# Substitutions in a minibinder against acetone carboxylase

The target was acetone carboxylase from Actinomycetes, possibly a single domain of it.

Target sequence: MNSPDSAAFPGSPAPSDAAPVCSAKGCRAAAVWVLAWNNPKLHTPERRKTWLACDEHREHLSSFLDVRGFLKDVVTLAEWESRPPSA

Starting binder sequence: SPYSREVADIIDEAFPYGIGMGSKEMRRFVRRFLRRKAGSLLSKRQFKEVYRYVVEELEEFNQ

Here is the predicted structure of the unmutated complex.
């Protein structure tokens, strides 16, 4: 719900706008992995784009990026969210 | 990048949706997706270039 007042209750959901979900088409599974990547044809070298993946789709999505040399890192969502901003 | 950040982000979004589709279905999806999201942002020539780029990358992966 859009109410910010409910975020203070014990056991309340995190105050994010949306739960992170897998990036694969039609997948509604919770994301557990972050695939950090850069496509040099589209992005500046320092830019890092992310796709989110559930366990079912992690290898398929990461393989797409990896065979093209775009994949930079694969980490859990928990680890990603604990990182300080790199740029 | 020869494209705006908005166009690049739309292209990025198309890839996970097209992975795992059969070739004919994927080409139809990519055309419709790009027309809906980026059709007003690209010239007719640019649209064809972006479409071909996305389709060829997806087809190469499926080979």
């Amino acid at each position: 719900m859009n109410s910010p007042d409910s975020a203070a209750f014990p056991g309340s959901p995190a105050p994010s706008d949306a739960a992170p979900v897998c990036s694969a088409k039609g997948c509604r599974a919770a994301a557990v992995w972050v695939l950090a990547w850069n496509n040099p044809k589209l992005h500046t070298p320092e830019r890092r784009k992310t796709w989110l993946a559930c366990d079912e789709h992690r290898e398929h999505l990461s393989s797409f990026l990896d065979v093209r040399g775009f994949l930079k890192d694969v980490v859990t969502l928990a680890e990603w969210e604990s990182r300080p901003p790199s740029a | 990048s020869p494209y705006s950040r908005e166009v690049a982000d739309i292209i990025d979004e198309a890839f996970p949706y097209g992975i795992g589709m059969g070739s004919k279905e994927m080409r139809r999806f990519v055309r419709r997706f790009l027309r809906r999201k980026a059709g007003s942002l690209l010239s007719k020539r640019q649209f064809k270039e972006v479409y071909r780029y996305v389709v060829e990358e997806l087809e190469e992966f499926n080979q």

All structures and effects on binding described here were computed, and none was measured at the bench.

1. Changing binder Gln46 to Glu gave an equivalent predicted binder, so the starting design remained the current lead. Neither the amide nor the acid at this helix 3 position made lasting contact with the target.

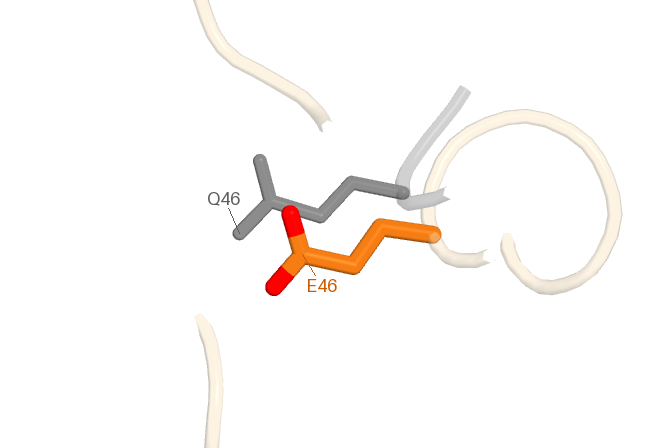
Gln46 to Glu, with the old side chain gray and the new one orange; target residues, blue in close-ups, are too distant to appear here. The close-ups each come from a single predicted structure, whose polar contacts are dashed; the description keeps to bonds found in a majority of the models.

2. With Arg5 to Leu and Tyr17 to Lys, both in helix 1, predicted binding was about the same, and neither was kept. Arg5 had rested against target Arg47 despite their like charges, and Tyr17 against target Lys25. Both replacements only grazed those partners. Removing a positive charge near one basic residue may have offset adding one near another.

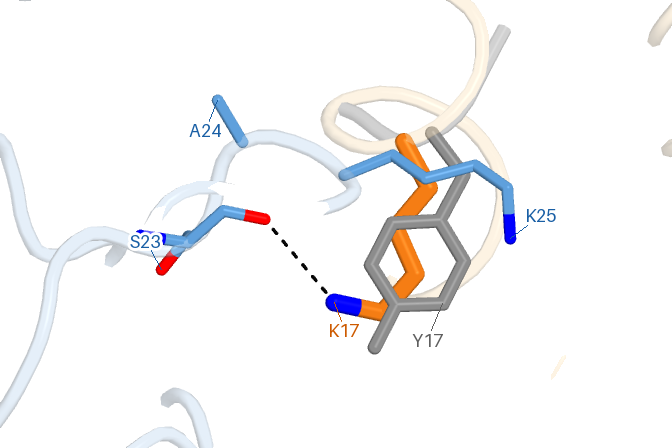
Tyr17 to Lys beside target Ser23, Ala24 and Lys25.

3. The design combining Asp12 to Leu, Pro16 to Ala and Leu58 to Lys was a poorer predicted binder and was dropped. It could not be placed reliably on the target. In the current lead, Asp12 lay against target Trp37, hydrogen-bonded to His43 and formed a salt bridge with Lys49. Binder Pro16 met target Ser23 and Trp51, while binder Leu58 only brushed target Phe64. Leucine cannot make aspartate's polar bonds, a plausible cause that this design did not isolate.

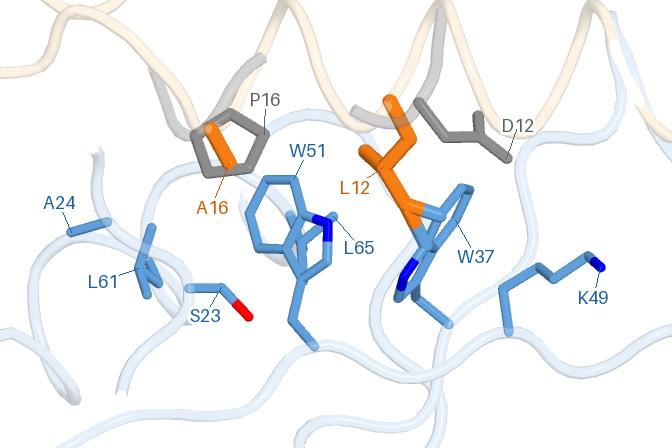
Asp12 to Leu and Pro16 to Ala, with target residues including Ser23, Trp37, Lys49 and Trp51.

4. Tyr17 to Trp together with Lys48 to Arg made neither a better nor a poorer predicted binder, and the current lead stood. The indole lay against target Lys25 as the phenol had, and binder position 48 made no persistent contact with either basic side chain in place.

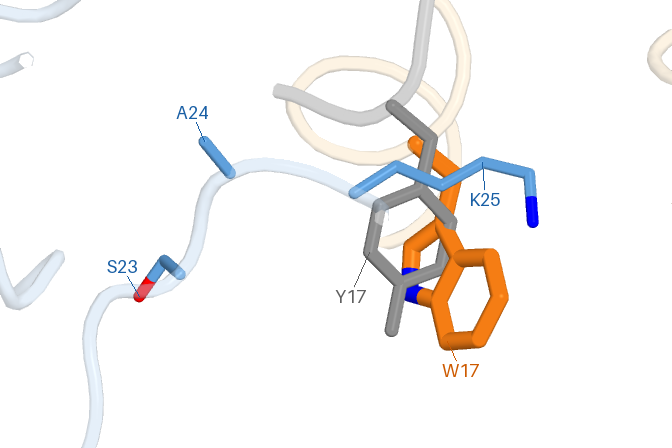
Tyr17 to Trp near target Ser23, Ala24 and Lys25.

5. On its own, Tyr17 to Trp also left predicted binding essentially unchanged and was not retained. Either aromatic ring could lie along target Lys25, and the larger one apparently added little.

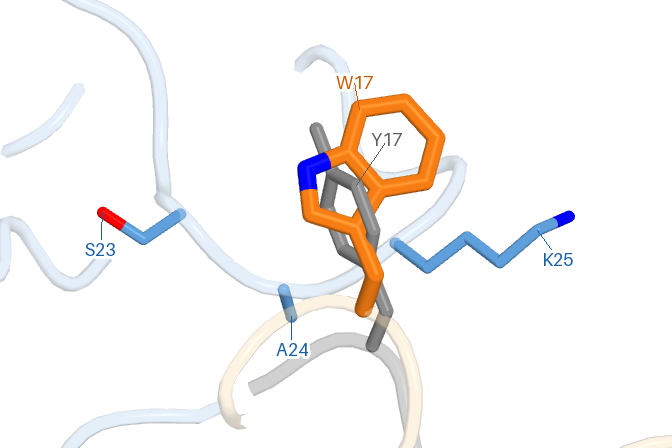
The single substitution Tyr17 to Trp, with target Ser23, Ala24 and Lys25.

6. Arg5 to Glu yielded a comparable predicted binder and was set aside. It replaced the like-charge approach to target Arg47 with a salt bridge, so the contacts alone would have suggested a gain. Perhaps the attraction only repaid the cost of taking water away from the paired charges.

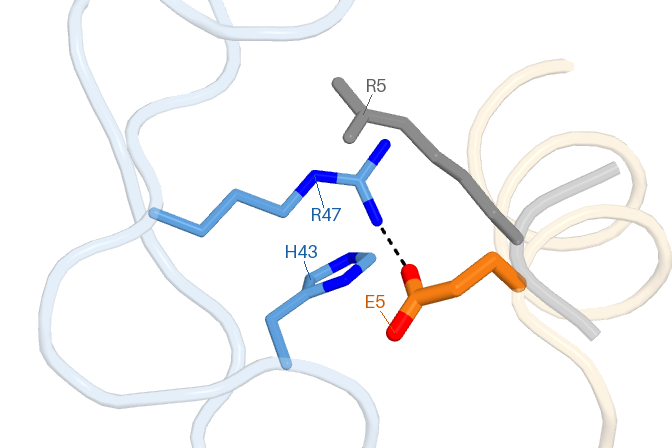
Arg5 to Glu next to target His43 and Arg47.

7. Enlarging Phe15 to Trp made no appreciable difference to predicted binding, so phenylalanine stayed. The indole kept this helix 1 position's contacts with target Trp51 and Phe64 and also reached Trp37 and Phe70, while binder Tyr53 picked up target Lys41. This aromatic patch had room for a bigger ring, but the extra packing brought no evident benefit.

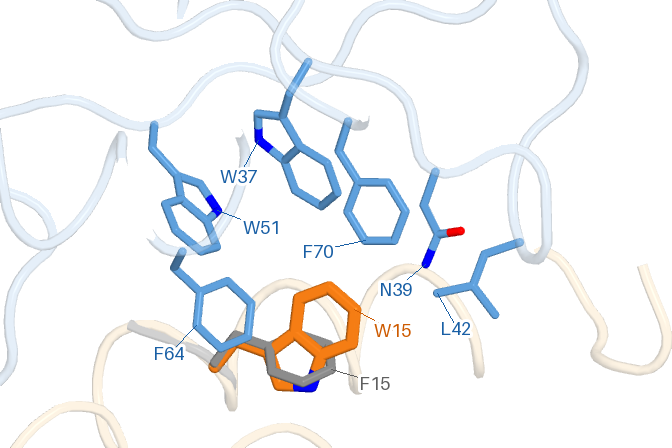
Phe15 to Trp among target residues including Trp37, Trp51, Phe64 and Phe70.

8. Asp12 to Glu, Tyr53 to Asn and Glu57 to Asp together produced a poorer predicted binder, which was discarded. No dependable model of its complex emerged. In helix 3 of the current lead, Tyr53 hydrogen-bonded to target Asn39 and Glu57 paired with target Arg68. All charges were preserved, so altered reach at position 12 or loss of the tyrosine may have mattered, but the effects could not be separated.

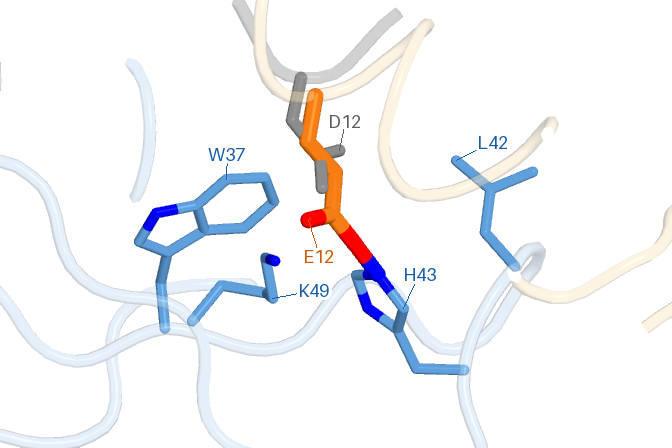
Asp12 to Glu with target Trp37, Leu42, His43 and Lys49.

9. After Phe29 to Arg in helix 2, the design was much the same as a predicted binder and was not adopted. Phe29 had made no stable target contact, and the arginine only skimmed target Lys25. Elsewhere, binder Tyr3 gained target Leu42, while binder Pro16 and Met21 lost target Ser23 and Lys25, respectively. These shifts may have balanced out.

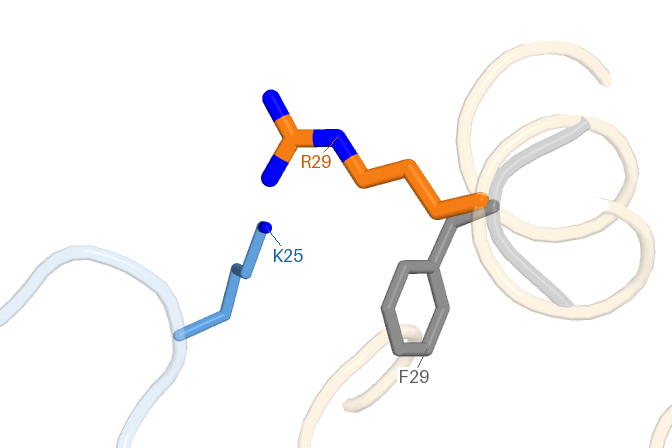
Phe29 to Arg near target Lys25, with the old binder superposed on the new pose.

10. Pairing Asp12 to Pro with Phe61 to Ile gave a poorer predicted binder, and both were rejected. Its position on the target was uncertain. Proline cannot replace aspartate's bonds to target His43 and Lys49, and it tends to disrupt helices. Isoleucine lacks the flat ring that binder Phe61 had laid against target His60, Ser63 and Phe64. Either change could have been responsible.

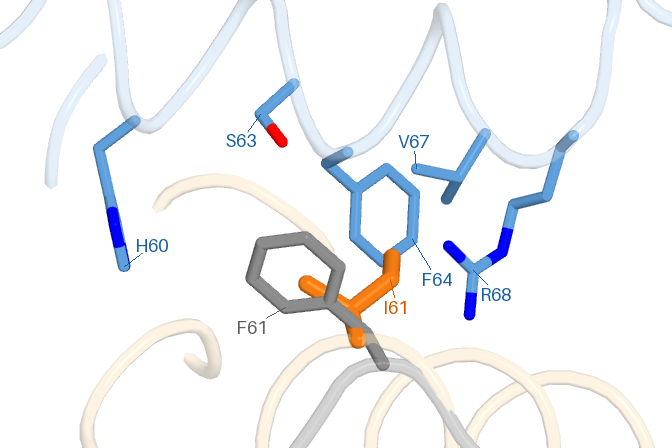
Phe61 to Ile, superposed on the earlier design's pose, with target residues including His60, Ser63 and Phe64.

11. Phe61 to Tyr was on a par with the current lead in predicted binding and did not displace it. The ring still sat against target Ser63 and Phe64, and the tyrosine hydrogen-bonded to the backbone of target His60. That bond may simply have replaced one to water.

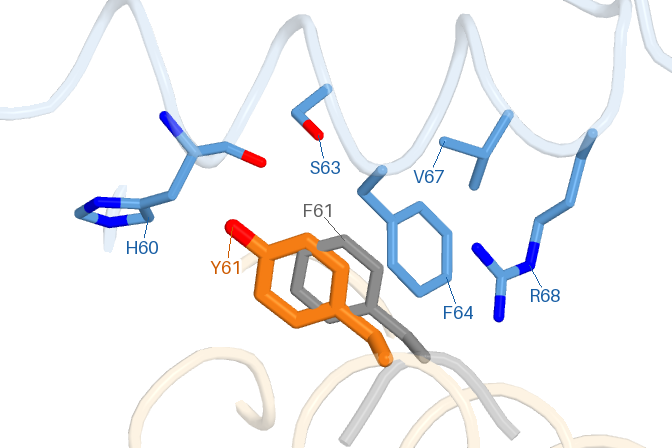
Phe61 to Tyr alongside target His60, Ser63, Phe64, Val67 and Arg68.

12. Three binder substitutions, Pro16 to Leu, Tyr17 to Trp and Ser23 to Pro, made a far better predicted binder, which became the current lead. Leu16 kept proline's partners, target Ser23 and Trp51, and Trp17 stayed on target Lys25. Binder position 23, in helix 2, remained without a steady partner, and binder Tyr53 gained target Lys41. Since Trp17 alone had been neutral, the gain probably involved Leu16, Pro23 or the combination. Leucine might fit the target's indole better and favor helix 1, and proline might stiffen the start of helix 2, but the nearly unchanged contacts did not settle this.

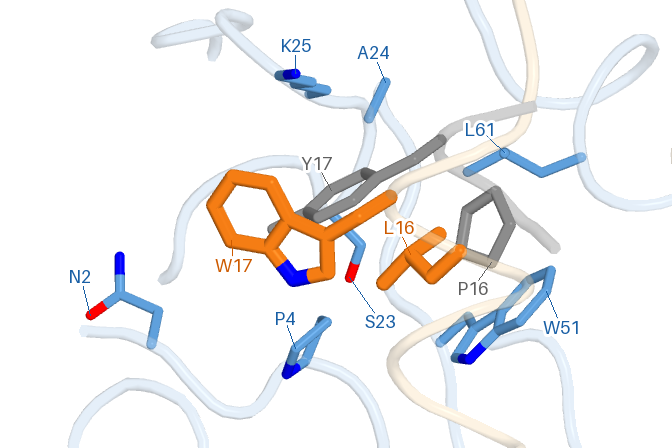
Pro16 to Leu and Tyr17 to Trp, with target residues including Ser23, Lys25 and Trp51.

13. Replacing the new aromatic, Trp17 to Glu, resulted in a better predicted binder and was carried forward. Packing against target Lys25 gave way to a salt bridge with it. As the only substitution, glutamate could take the credit, which suggested that matching this lysine's charge was worth more than covering it with a ring.

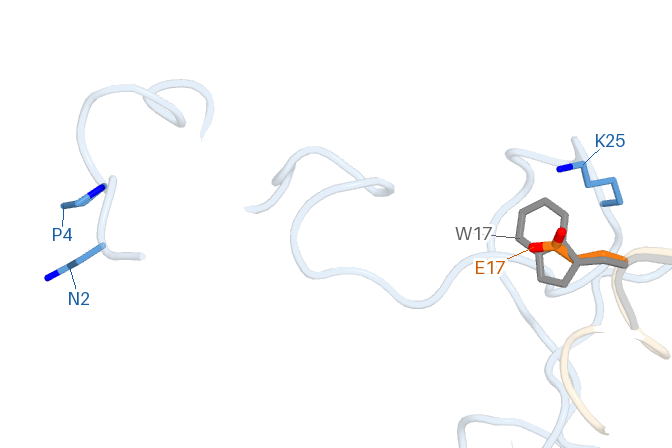
Trp17 to Glu with target Asn2, Pro4 and Lys25.

14. The design with Glu13 to Gln and Glu57 to Asp was a better predicted binder and took over as the current lead. Asp57 preserved the salt bridge and backbone hydrogen bond with target Arg68 and now packed against it too, although binder Phe15 lost touch with target Trp51. The shorter acid may have seated the arginine more snugly. Position 13 had no steady partner before or after, but removing its charge could have contributed indirectly.

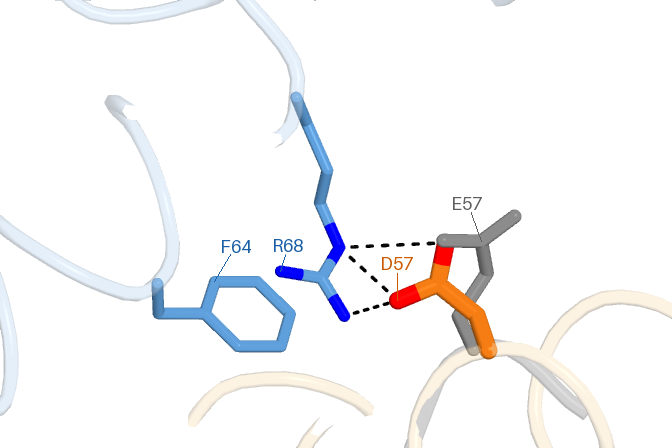
Glu57 to Asp beside target Phe64 and Arg68.

15. Arg5 to Glu plus Ile11 to Trp made a far poorer predicted binder, and neither was kept. The design had no convincing bound arrangement. Arg5 had lain against target Arg47, and Ile11 against target Leu42. Because Glu5 had been tolerated in the starting binder, suspicion fell on the tryptophan, which may have been too bulky for the space beside that leucine.

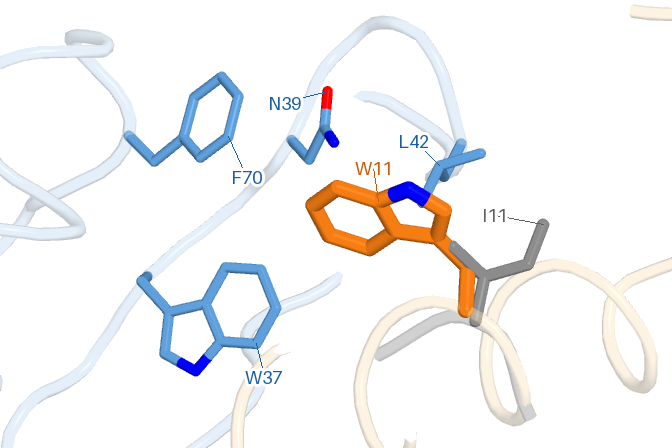
Ile11 to Trp, superposed on the earlier design's pose, with target Trp37, Asn39, Leu42 and Phe70.

16. Combining Arg5 to Glu, Gln46 to Glu and Asp57 to Glu left a poorer predicted binder, so the current lead held. This time Glu5 scarcely reached target Arg47, and position 46 again had no lasting contact. Glu57 retained the polar bonds to target Arg68 but lost the packing. The first two substitutions had each been neutral in the starting binder, which supported a preference for Asp57 without proving it.

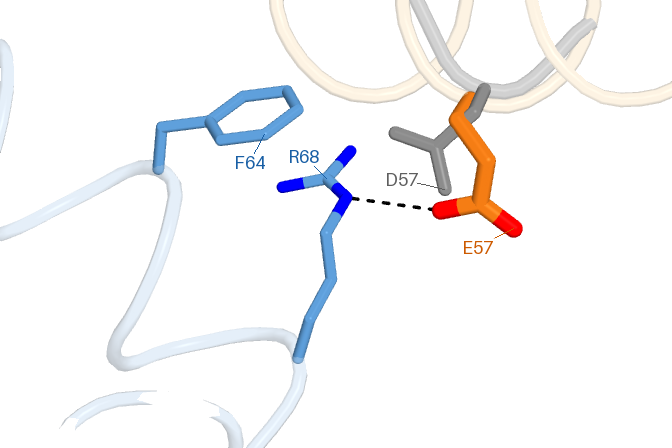
Asp57 to Glu with target Phe64 and Arg68.

17. With Ala8 to Leu, Phe15 to Leu and Phe61 to Leu, the design was a much poorer predicted binder and was dropped. Its complex could not be modelled with confidence. In the current lead, Ala8 touched target Leu42, Phe15 met target Phe64, and Phe61 spread over target His60, Ser63, Phe64 and Arg68. Leucine may have crowded the first site while underfilling the other two, though no substitution could be blamed individually.

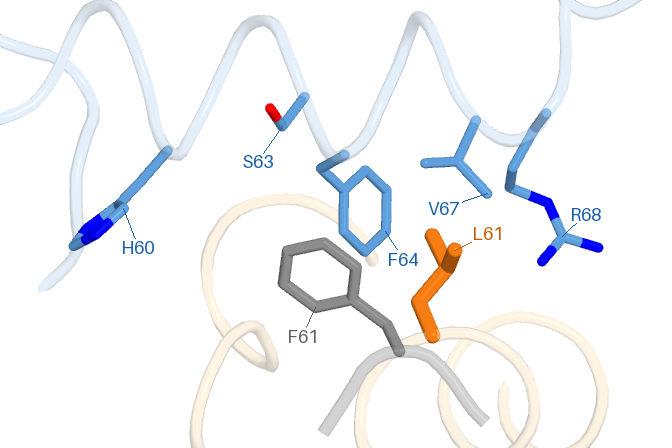
Phe61 to Leu near target His60, Ser63, Phe64, Val67 and Arg68.

The best overall was design 14, a far better predicted binder than the start, with a confidently modelled interface. It carried Glu13 to Gln, Pro16 to Leu, Tyr17 to Glu, Ser23 to Pro and Glu57 to Asp.

Final binder sequence: SPYSREVADIIDQAFLEGIGMGPKEMRRFVRRFLRRKAGSLLSKRQFKEVYRYVVEDLEEFNQ

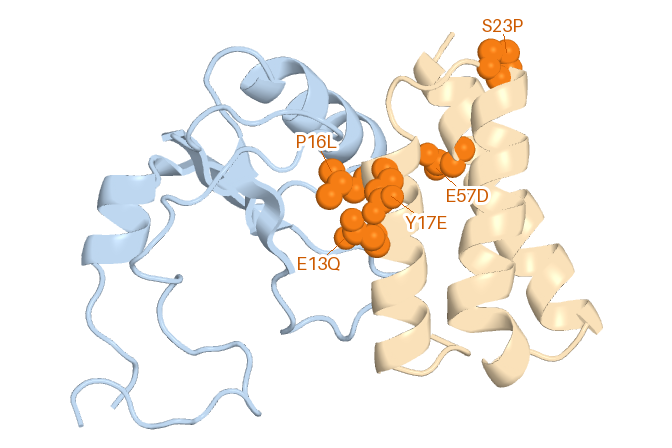
The whole final complex, with the target pale blue, the binder pale orange and the side chains that differ from the start as orange spheres.

Against this target, the predictions favored hydrophobic packing accompanied by well-placed acids. Binder Phe15, Leu16, Ile19, Leu58 and Phe61 together covered the aromatic surface of target Trp51, His60 and Phe64, while binder Ser1, Tyr3, Ala8 and Ile11 gathered around target Leu42. The binder's acids met the target's basic residues: Asp9 with Arg47 and Lys49, Asp12 with Lys49, Glu17 with Lys25, and Asp57 with Arg68. The evidence was cleanest for glutamate at position 17 and suggestive for the shorter acid at 57. Leu16 and Pro23 arrived together in the largest gain and were never separated.

The predictions also favored keeping binder Asp12, aromatic rings at positions 15 and 61, and compact side chains at 8 and 11. Every design that departed from these was a poorer predicted binder, which argued for avoiding such changes, although each came with other substitutions. Larger rings at 15, 17 or 61 and a salt bridge from position 5 were tolerated, but on their own they brought no predicted gain.